Reading a nanobody interface with an ArnR1-like protein

The surface this nanobody covers is a mostly helical patch of leucine, valine and methionine, with lysine and glutamate side chains alongside. It belongs to an ArnR1-like winged helix-turn-helix domain-containing protein from Candidatus Marsarchaeota group 2. Every structure and outcome here comes from computation, with no laboratory measurement behind it.

The target sequence: MERQRFDFLNLSVRGLVVLLMTKKKGYICTQDVRKLYSLHKRSKRSAGFLVNMVENGHLKRVARDRYVLTPKAELAIDLLMKRLQLLTQQEIDGKVPQMVTV

The starting nanobody: QVQLQESGGGLVQAGGSLRLSCAASGTISNIFGEGWYRQAPGKEREFVATIILYVFENYADSVKGRFTISRDNAKNTVYLQMNSLKPEDTAVYYCAVLLLGPGARLYWGQGTQVTVSS

In silico complex, binder last:
Amino acid sequence: MERQRFDFLNLSVRGLVVLLMTKKKGYICTQDVRKLYSLHKRSKRSAGFLVNMVENGHLKRVARDRYVLTPKAELAIDLLMKRLQLLTQQEIDGKVPQMVTV
Amino acid sequence: QVQLQESGGGLVQAGGSLRLSCAASGTISNIFGEGWYRQAPGKEREFVATIILYVFENYADSVKGRFTISRDNAKNTVYLQMNSLKPEDTAVYYCAVLLLGPGARLYWGQGTQVTVSS
């Protein structure tokens, strides 16, 4: 699968999934990442992934193997949710024909 | 392209429960979000629940604690469990899927009627 980017985060899909899980749970650890990606066929280690997200300003390490969202990441998630609501409302307001494929 | 097939609507008395299903078929890659919306007669379609990137559930305030969105990854099916139904929940319920990619595409199901009698 080709990597997908998000404009305002400069972040991969996998990075965004980690951020969303962190927001849902309140924190994230290496076990969470291993479960999420079933790391059998990937060479990347879960700890390296989380450290990279700290270096990029998305996560903050608050204890051994415990990471939380930075304020910047919290704001980015909030803006993402607002943008999704706006996109959906624009389709509804425009009375665009329902795209249904059976 | 994604094809959406909804089921599970019907007539139920207040306080009752229903479970809606939305089966997605076709190219099931790059899904950003899946969700449920509803439209009551004479009103605009409104947000009910969404699940973003398979992991993050979000709900309208009017349904929090009563409705639960979930998904079965093996079946590419999204569910809306509706408990403690009220007459105000009467509406046509629509499944929606948003795909990532150039010109992000929003797909809608045909809708299924939910009627809650007092």

Numbering runs sequentially along each chain and follows no antibody scheme. The binder's CDR2 loop lies against target Val17, Leu20, Lys24 and Met81, while CDR3 and the framework cover target Thr88, Glu91 and Ile92. Each candidate changes the binder and is compared with the current lead, initially the starting design.

Binder Phe56 rests on target Leu20, Lys23 and Met81, and binder Leu106 on target Thr88 and Glu91. Should F56Y/L106V bind worse than the current lead? No, predicted binding is about the same, and the lead stays. The binder shifts, its Tyr56 adds target Lys24, and its Val106 keeps only target Glu91. Both changes may be mild, or they may cancel.

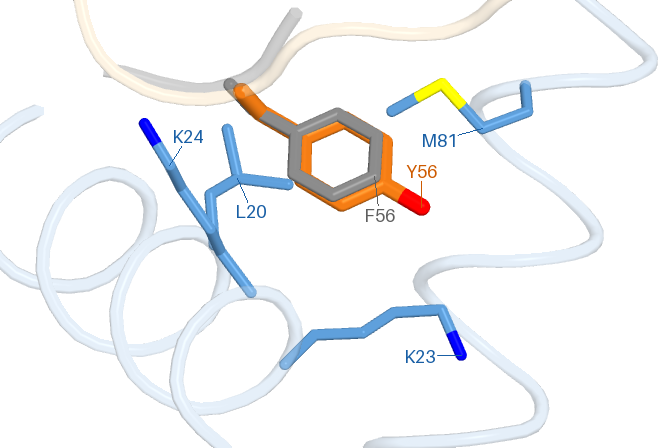
F56Y beside target Leu20, Lys23, Lys24 and Met81, with the old side chain gray, the new one orange and target residues blue. These views use one predicted model apiece and draw its polar contacts as dashes; the text follows the consensus of the predictions, so the two can differ.

Binder Leu100 lies against target Gln4, which binder Gly101 only grazes. Will the target be held less tightly after L100D/G101T? Yes, far less tightly in the prediction, and the pair is dropped. No reliable arrangement of the complex emerges, so there are no contacts to interpret. The new charge or the loss of glycine's flexibility could be responsible.

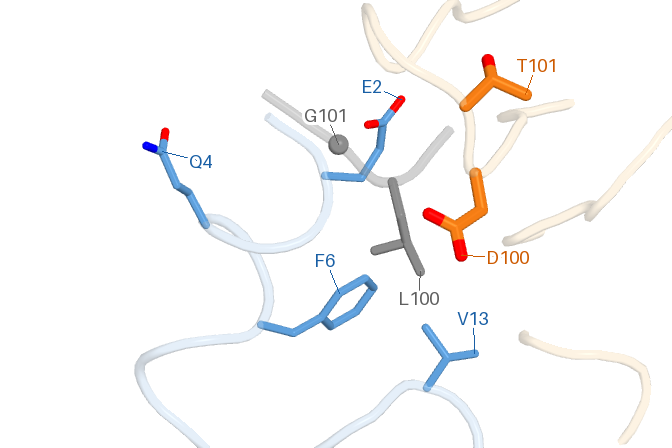
L100D/G101T with target Glu2, Gln4, Phe6 and Val13.

Imagine S29A/F56E, which replaces binder Ser29, with no consistent contact, and the ring lying on target Leu20, Lys23 and Met81. How would affinity compare? It is predicted to be far lower, so the lead stands. The binder cannot be placed with confidence. Glutamate probably substitutes poorly for a ring on leucine and methionine, even with lysines nearby, though its effect is not isolated.

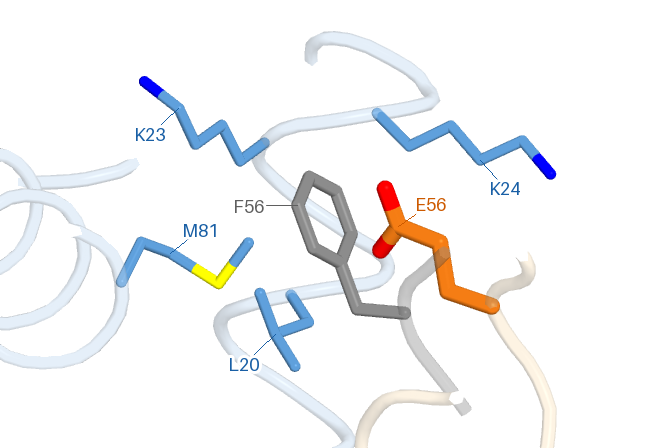
F56E with target Leu20, Lys23, Lys24 and Met81.

Binder Val55 touches target Val17 and makes a backbone hydrogen bond to target Lys24, which also forms a salt bridge with binder Glu57. Which way does V55D/E57Y push binding? Steeply downward, by prediction, and neither change is kept. No dependable pose results. Putting charge against a valine while removing the salt bridge plausibly undermines two neighboring attachments.

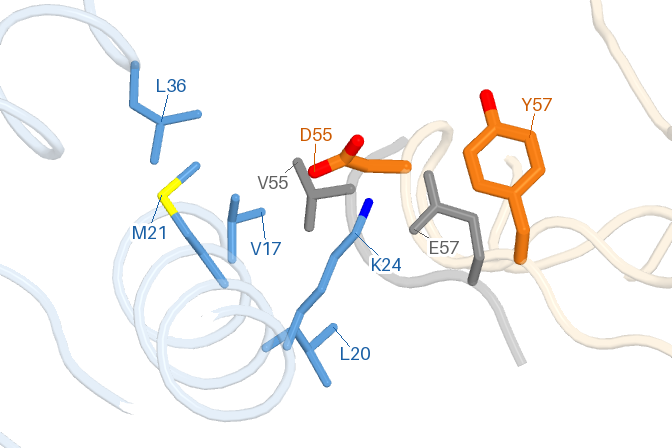
V55D/E57Y with target Val17, Leu20, Met21, Lys24 and Leu36.

Binder Phe56 spans target Leu20, Lys23 and Met81, while binder Tyr107 has no regular partner. What is the impact of F56V/Y107W? Predicted binding suffers greatly, and the lead remains. The pose is too uncertain to read. Valine is nonpolar but short, which suggests that position 56 needs reach too, although the tryptophan may share the blame.

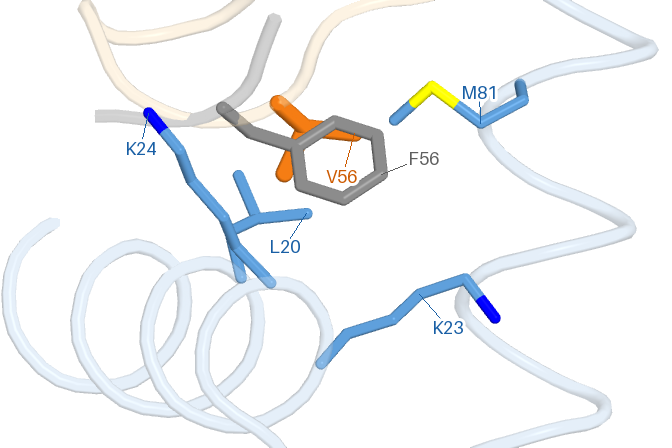
F56V with target Leu20, Lys23, Lys24 and Met81.

Binder Tyr54 makes no lasting contact, and binder Gly101 brushes target Gln4. Does Y54K/G101R retain less affinity than the current lead? No, it is predicted to have more, and it becomes the lead. Neither new side chain settles on the target, though binder Val55 gains target Met21. Altered loop shape or added positive charge might help, but the contacts offer no clear explanation.

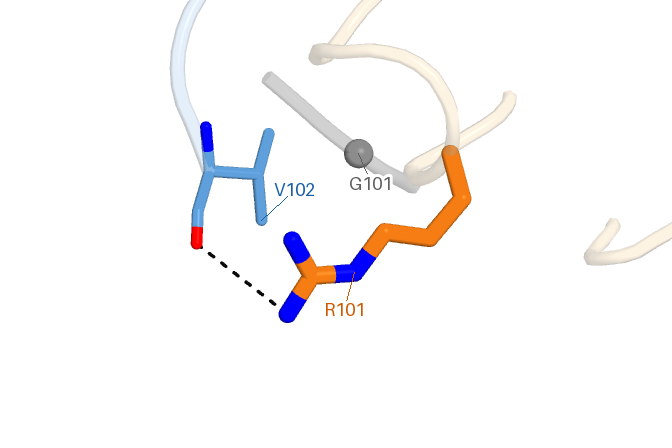
G101R with target Val102, the old binder laid onto the new pose.

Binder Leu53 nestles among target Leu16, Val17 and Leu20, and binder Leu106 meets target Thr88 and Glu91. Should L53Y/L106I bind worse? Yes, modelled binding is worse, and the pair is set aside. In a shifted pose, binder Tyr53 touches target Val13 and Val17, while binder Ile106 adds target Leu87 and binder Leu98 gains target Leu84. The tyrosine may be too bulky to sit where leucine did.

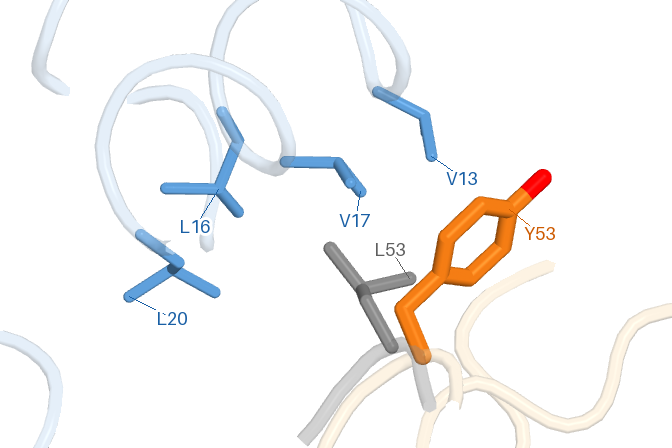
L53Y with target Val13, Leu16, Val17 and Leu20.

Binder Asn58 skims target Gln85, and binder Leu106 still covers target Thr88 and Glu91. Will N58H/L106A loosen the grip? No, computed binding is about equally tight, and the lead is unchanged. The pose moves, with binder His58 reaching target Met81 and binder Ala106 keeping only target Glu91. Bulk at position 106 seems dispensable, unless the histidine compensates.

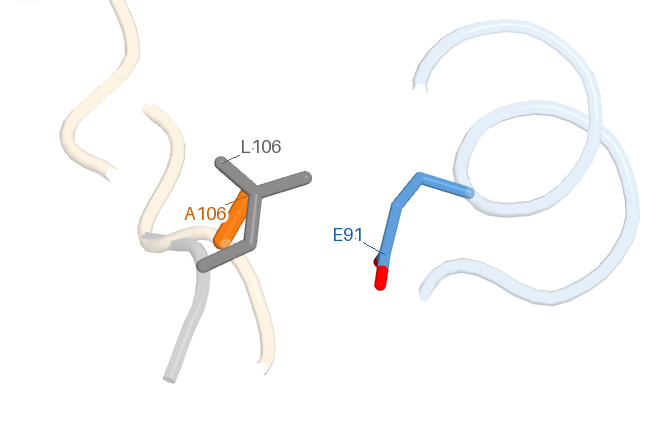
L106A with target Glu91, the old binder laid onto the new pose.

In the current lead, binder Phe32 presses on target Leu16, Leu80 and Leu84, and binder Pro102 has no stable contact. Picture F32D/P102R: how would its affinity compare? It is predicted to be roughly unchanged, and the pair is not adopted. Binder Asp32 touches target Phe6, and binder Arg102 grazes target Gln4 and Val102. The binder resettles, bringing its Phe47, Phe56 and Asn58 against target Gln85, Lys24 and Met81, respectively. Those gains, or the arginine, may offset the lost ring.

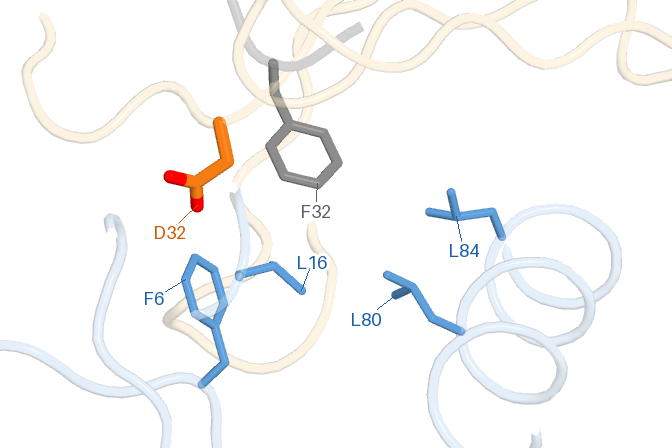
F32D with target Phe6, Leu16, Leu80 and Leu84.

P102R/L106N replaces that same proline and the binder leucine on target Thr88 and Glu91. In which direction does binding move? Upward, in the prediction, making this the current lead. The pose shifts, and binder Asn106 lies against target Glu91 and hydrogen bonds to it, including through the backbone. Binder Arg102 finds no steady partner. An amide plausibly suits this polar spot, but the credit cannot be divided between the changes.

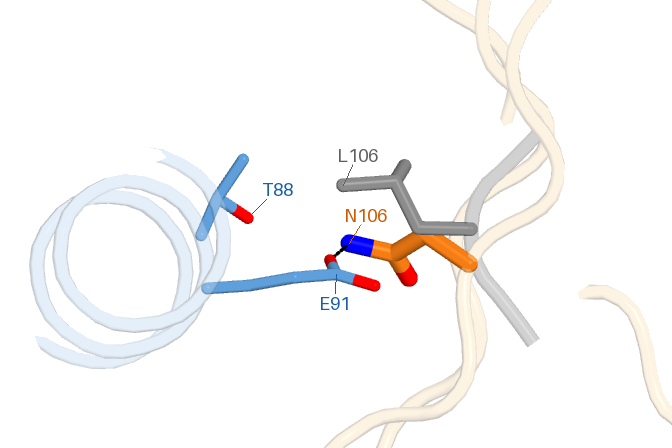
L106N with target Thr88 and Glu91.

Binder Leu53 sits on target Leu16, Val17 and Leu20, and binder Arg105 just reaches target Glu91. How would you describe the effect of L53Y/R105Y? Strongly negative for predicted binding, so the lead holds. Binder Tyr53 keeps only target Val17, and binder Tyr105 remains marginal. As the binder moves, its Phe32 leaves target Leu80 and Leu84. A poor fit at position 53 is again plausible, perhaps compounded by losing a positive charge near the glutamate.

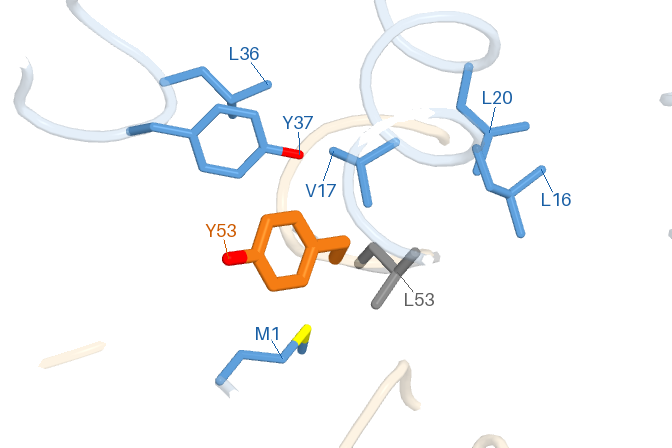
L53Y with target Met1, Leu16, Val17, Leu20, Leu36 and Tyr37.

Binder Val55 now contacts target Val17 and Met21 and bonds to Lys24, while binder Ala104 brushes target Gln98. Does V55A/A104S retain less affinity? Yes, far less by computation, and it is discarded. Binder Ala55 hardly reaches target Lys24, and binder Ser104 has no persistent contact. Binder Phe56 moves onto target Val17 and Met21, while binder Ile52 and Leu53 lose target Leu20. The loop seems to slide into the space valine leaves.

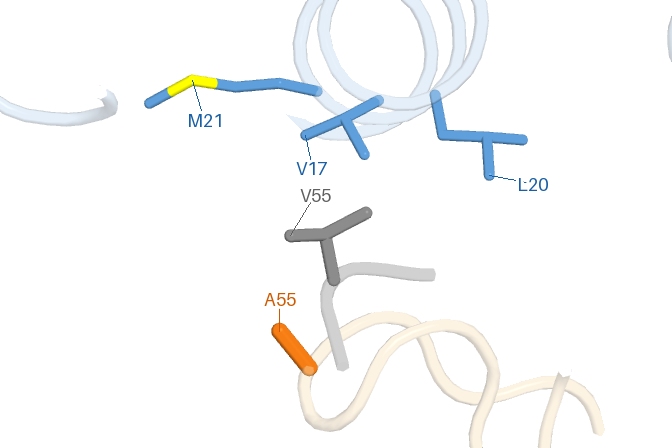
V55A with target Val17, Leu20 and Met21.

A104G/N106F replaces the binder alanine near target Gln98 and the asparagine bonded to target Glu91. Should we expect worse binding? No, the prediction is about level, and the lead stays. Binder Gly104 has no regular contact, but binder Phe106 covers target Leu87, Thr88 and Glu91, and binder Ile52, Leu100 and Trp108 gain contacts too. Broader packing may make up for the lost hydrogen bonds.

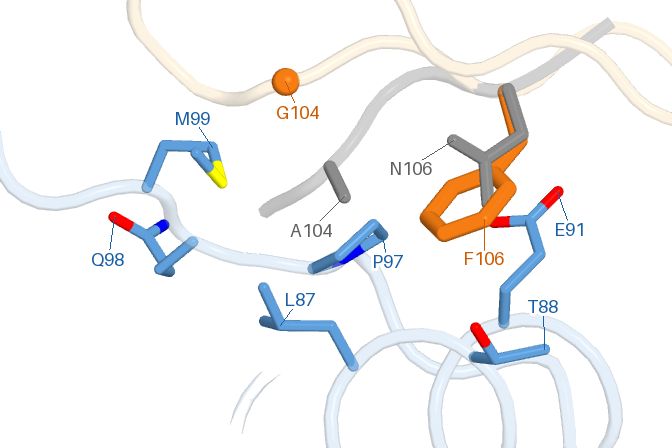
A104G/N106F with target Leu87, Thr88, Glu91, Pro97, Gln98 and Met99.

Binder Ile52 and Phe56 share target Leu20 and Met81, and the ring also meets target Lys23. Will I52F/F56E bind less tightly? Yes, predicted binding is far weaker, and the pair is rejected. No trustworthy pose appears, as in the earlier candidate with glutamate here. A new ring at position 52 apparently cannot stand in for the one removed, and may itself crowd the site.

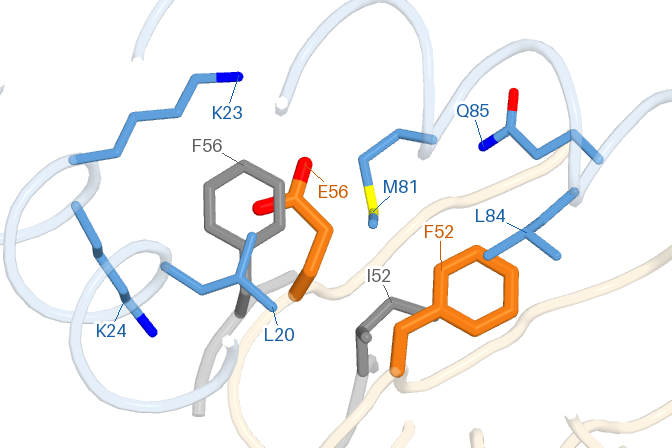
I52F/F56E with target Leu20, Lys23, Lys24, Met81, Leu84 and Gln85.

Imagine L53Y/V55Y, changing the binder leucine on target Leu16, Val17 and Leu20 and the binder valine on target Val17 and Met21. Where would its affinity stand? Far lower, as modelled, and the lead is retained. In the shifted complex, binder Tyr53 meets target Val13 and Val17, and binder Tyr55 meets target Leu36. Even binder Asn106 loses its backbone bond to target Glu91, suggesting that extra bulk in CDR2 disturbs the wider interface.

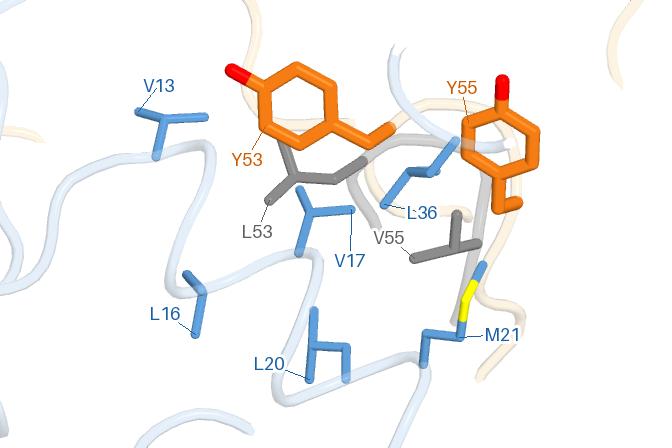
L53Y/V55Y with target Val13, Leu16, Val17, Leu20, Met21 and Leu36.

Binder Ile52 touches target Leu20 and Met81, next to binder Leu53 on target Leu16, Val17 and Leu20. Which way does I52Y/L53R move binding? Downward, the prediction says, so neither change carries forward. The binder repositions, with its Tyr52 on target Met81 and Leu84 and its Arg53 on target Val17 and Leu20, while its Val55 loses target Val17. Arginine's carbon chain may partly imitate leucine, but both replacements probably bring too much size or polarity.

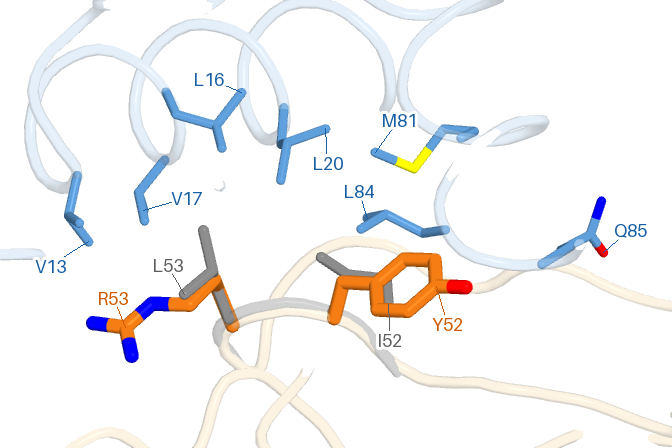
I52Y/L53R with target Val13, Leu16, Val17, Leu20, Met81, Leu84 and Gln85.

Binder Val55 engages target Val17, Met21 and Lys24, whereas binder Tyr107 has no firm contact. What does V55G/Y107F do to binding? Its predicted effect is negative, and the lead stands. Binder Gly55 only grazes target Lys24, and binder Phe107 stays unengaged. As with alanine, binder Phe56 slides onto target Val17 and Met21 and binder Leu53 loses target Leu20. The repetition suggests that valine keeps the loop aligned.

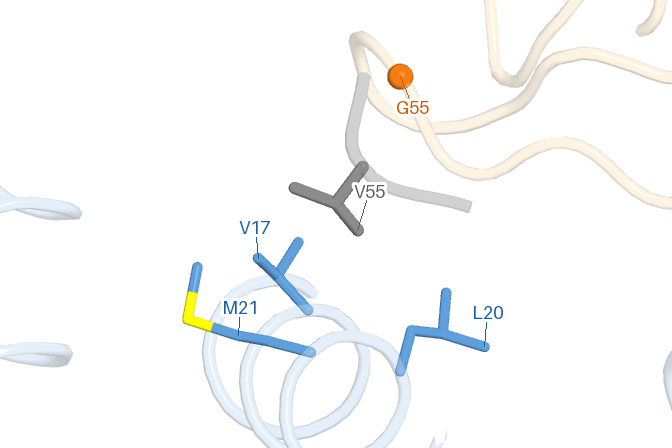
V55G with target Val17, Leu20 and Met21.

Binder Gly33 has no consistent partner, and binder Phe56 lies on target Leu20, Lys23 and Met81. Does G33S/F56Y keep less affinity than the current lead? No, its computed affinity is higher, and it takes over as lead. Binder Tyr56 keeps the ring's contacts and adds target Lys24, while a shift brings binder Leu100 onto target Val13. Binder Ser33 makes no lasting contact. Tyrosine's polar tip may suit the lysines, but F56Y/L106V brought no gain, so the serine or the other substitutions may matter.

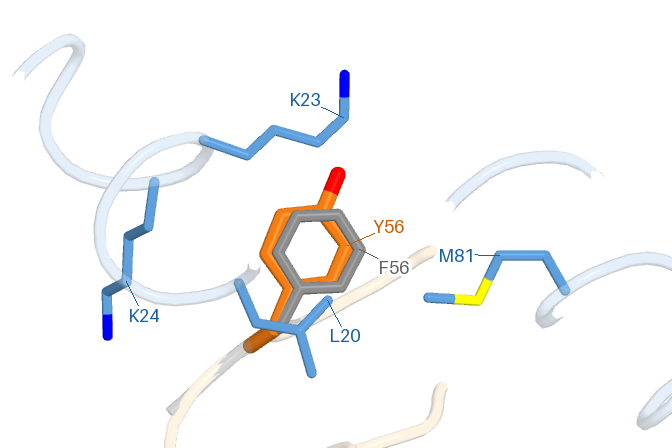
F56Y with target Leu20, Lys23, Lys24 and Met81.

Binder Leu53 fits against target Leu16, Val17 and Leu20, and binder Glu57 pairs its charge with target Lys24. Should L53H/E57Q bind worse? Yes, it is expected to bind far worse, and it is not kept. Binder His53 retains only target Val17, and binder Gln57 offers target Lys24 a hydrogen bond in place of the salt bridge. With the pose altered, binder Val55 loses target Val17 and binder Tyr56 loses target Lys24. Poorer packing and weaker charge attraction may both contribute.

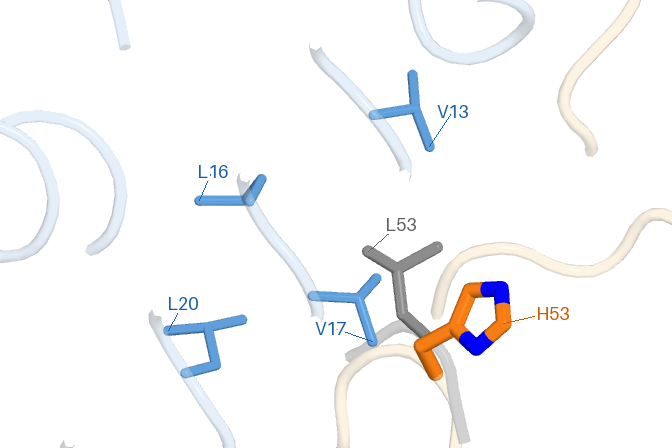
L53H with target Val13, Leu16, Val17 and Leu20.

The best design overall carries G33S/Y54K/F56Y/G101R/P102R/L106N. It is predicted to bind far better than the starting nanobody, with moderate confidence in the modelled interface.

Its sequence: QVQLQESGGGLVQAGGSLRLSCAASGTISNIFSEGWYRQAPGKEREFVATIILKVYENYADSVKGRFTISRDNAKNTVYLQMNSLKPEDTAVYYCAVLLLRRGARNYWGQGTQVTVSS

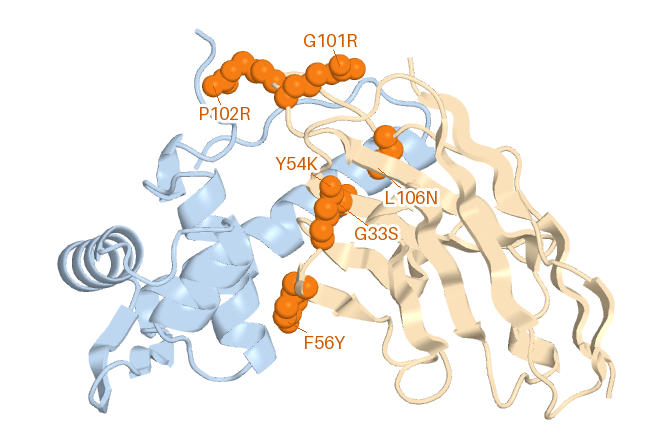
The whole final complex, with the target pale blue, the binder pale orange and side chains that differ from the start as orange spheres.

The predictions favor a closely fitted, nonpolar CDR2. That means binder Ile52 on target Leu20 and Met81, binder Leu53 on target Leu16, Val17 and Leu20, and binder Val55 on target Val17, Leu20 and Met21. Beside these they favor phenylalanine or tyrosine at binder position 56, and a glutamate at 57 paired with target Lys24. Binder Phe32 covers target Phe6, Leu80 and Leu84, though one candidate gives up that ring without a net cost.

Around target Thr88, Glu91 and Ile92, binder Tyr37, Arg45 and Trp108 supply framework contacts that no candidate tests by substitution. Binder position 106 is accommodating: asparagine hydrogen bonds there in the best design, but a candidate with phenylalanine does about as well as its lead. Positive residues at binder positions 54, 101 and 102 accompany predicted gains without steady contacts of their own.

Because all the changes come in pairs, these preferences remain inferences. The predictions argue against rings or charge at binder position 53, larger rings at 52, shrinking, enlarging or charging 55, removing the ring at 56, neutralizing 57, and combining aspartate at 100 with threonine at 101.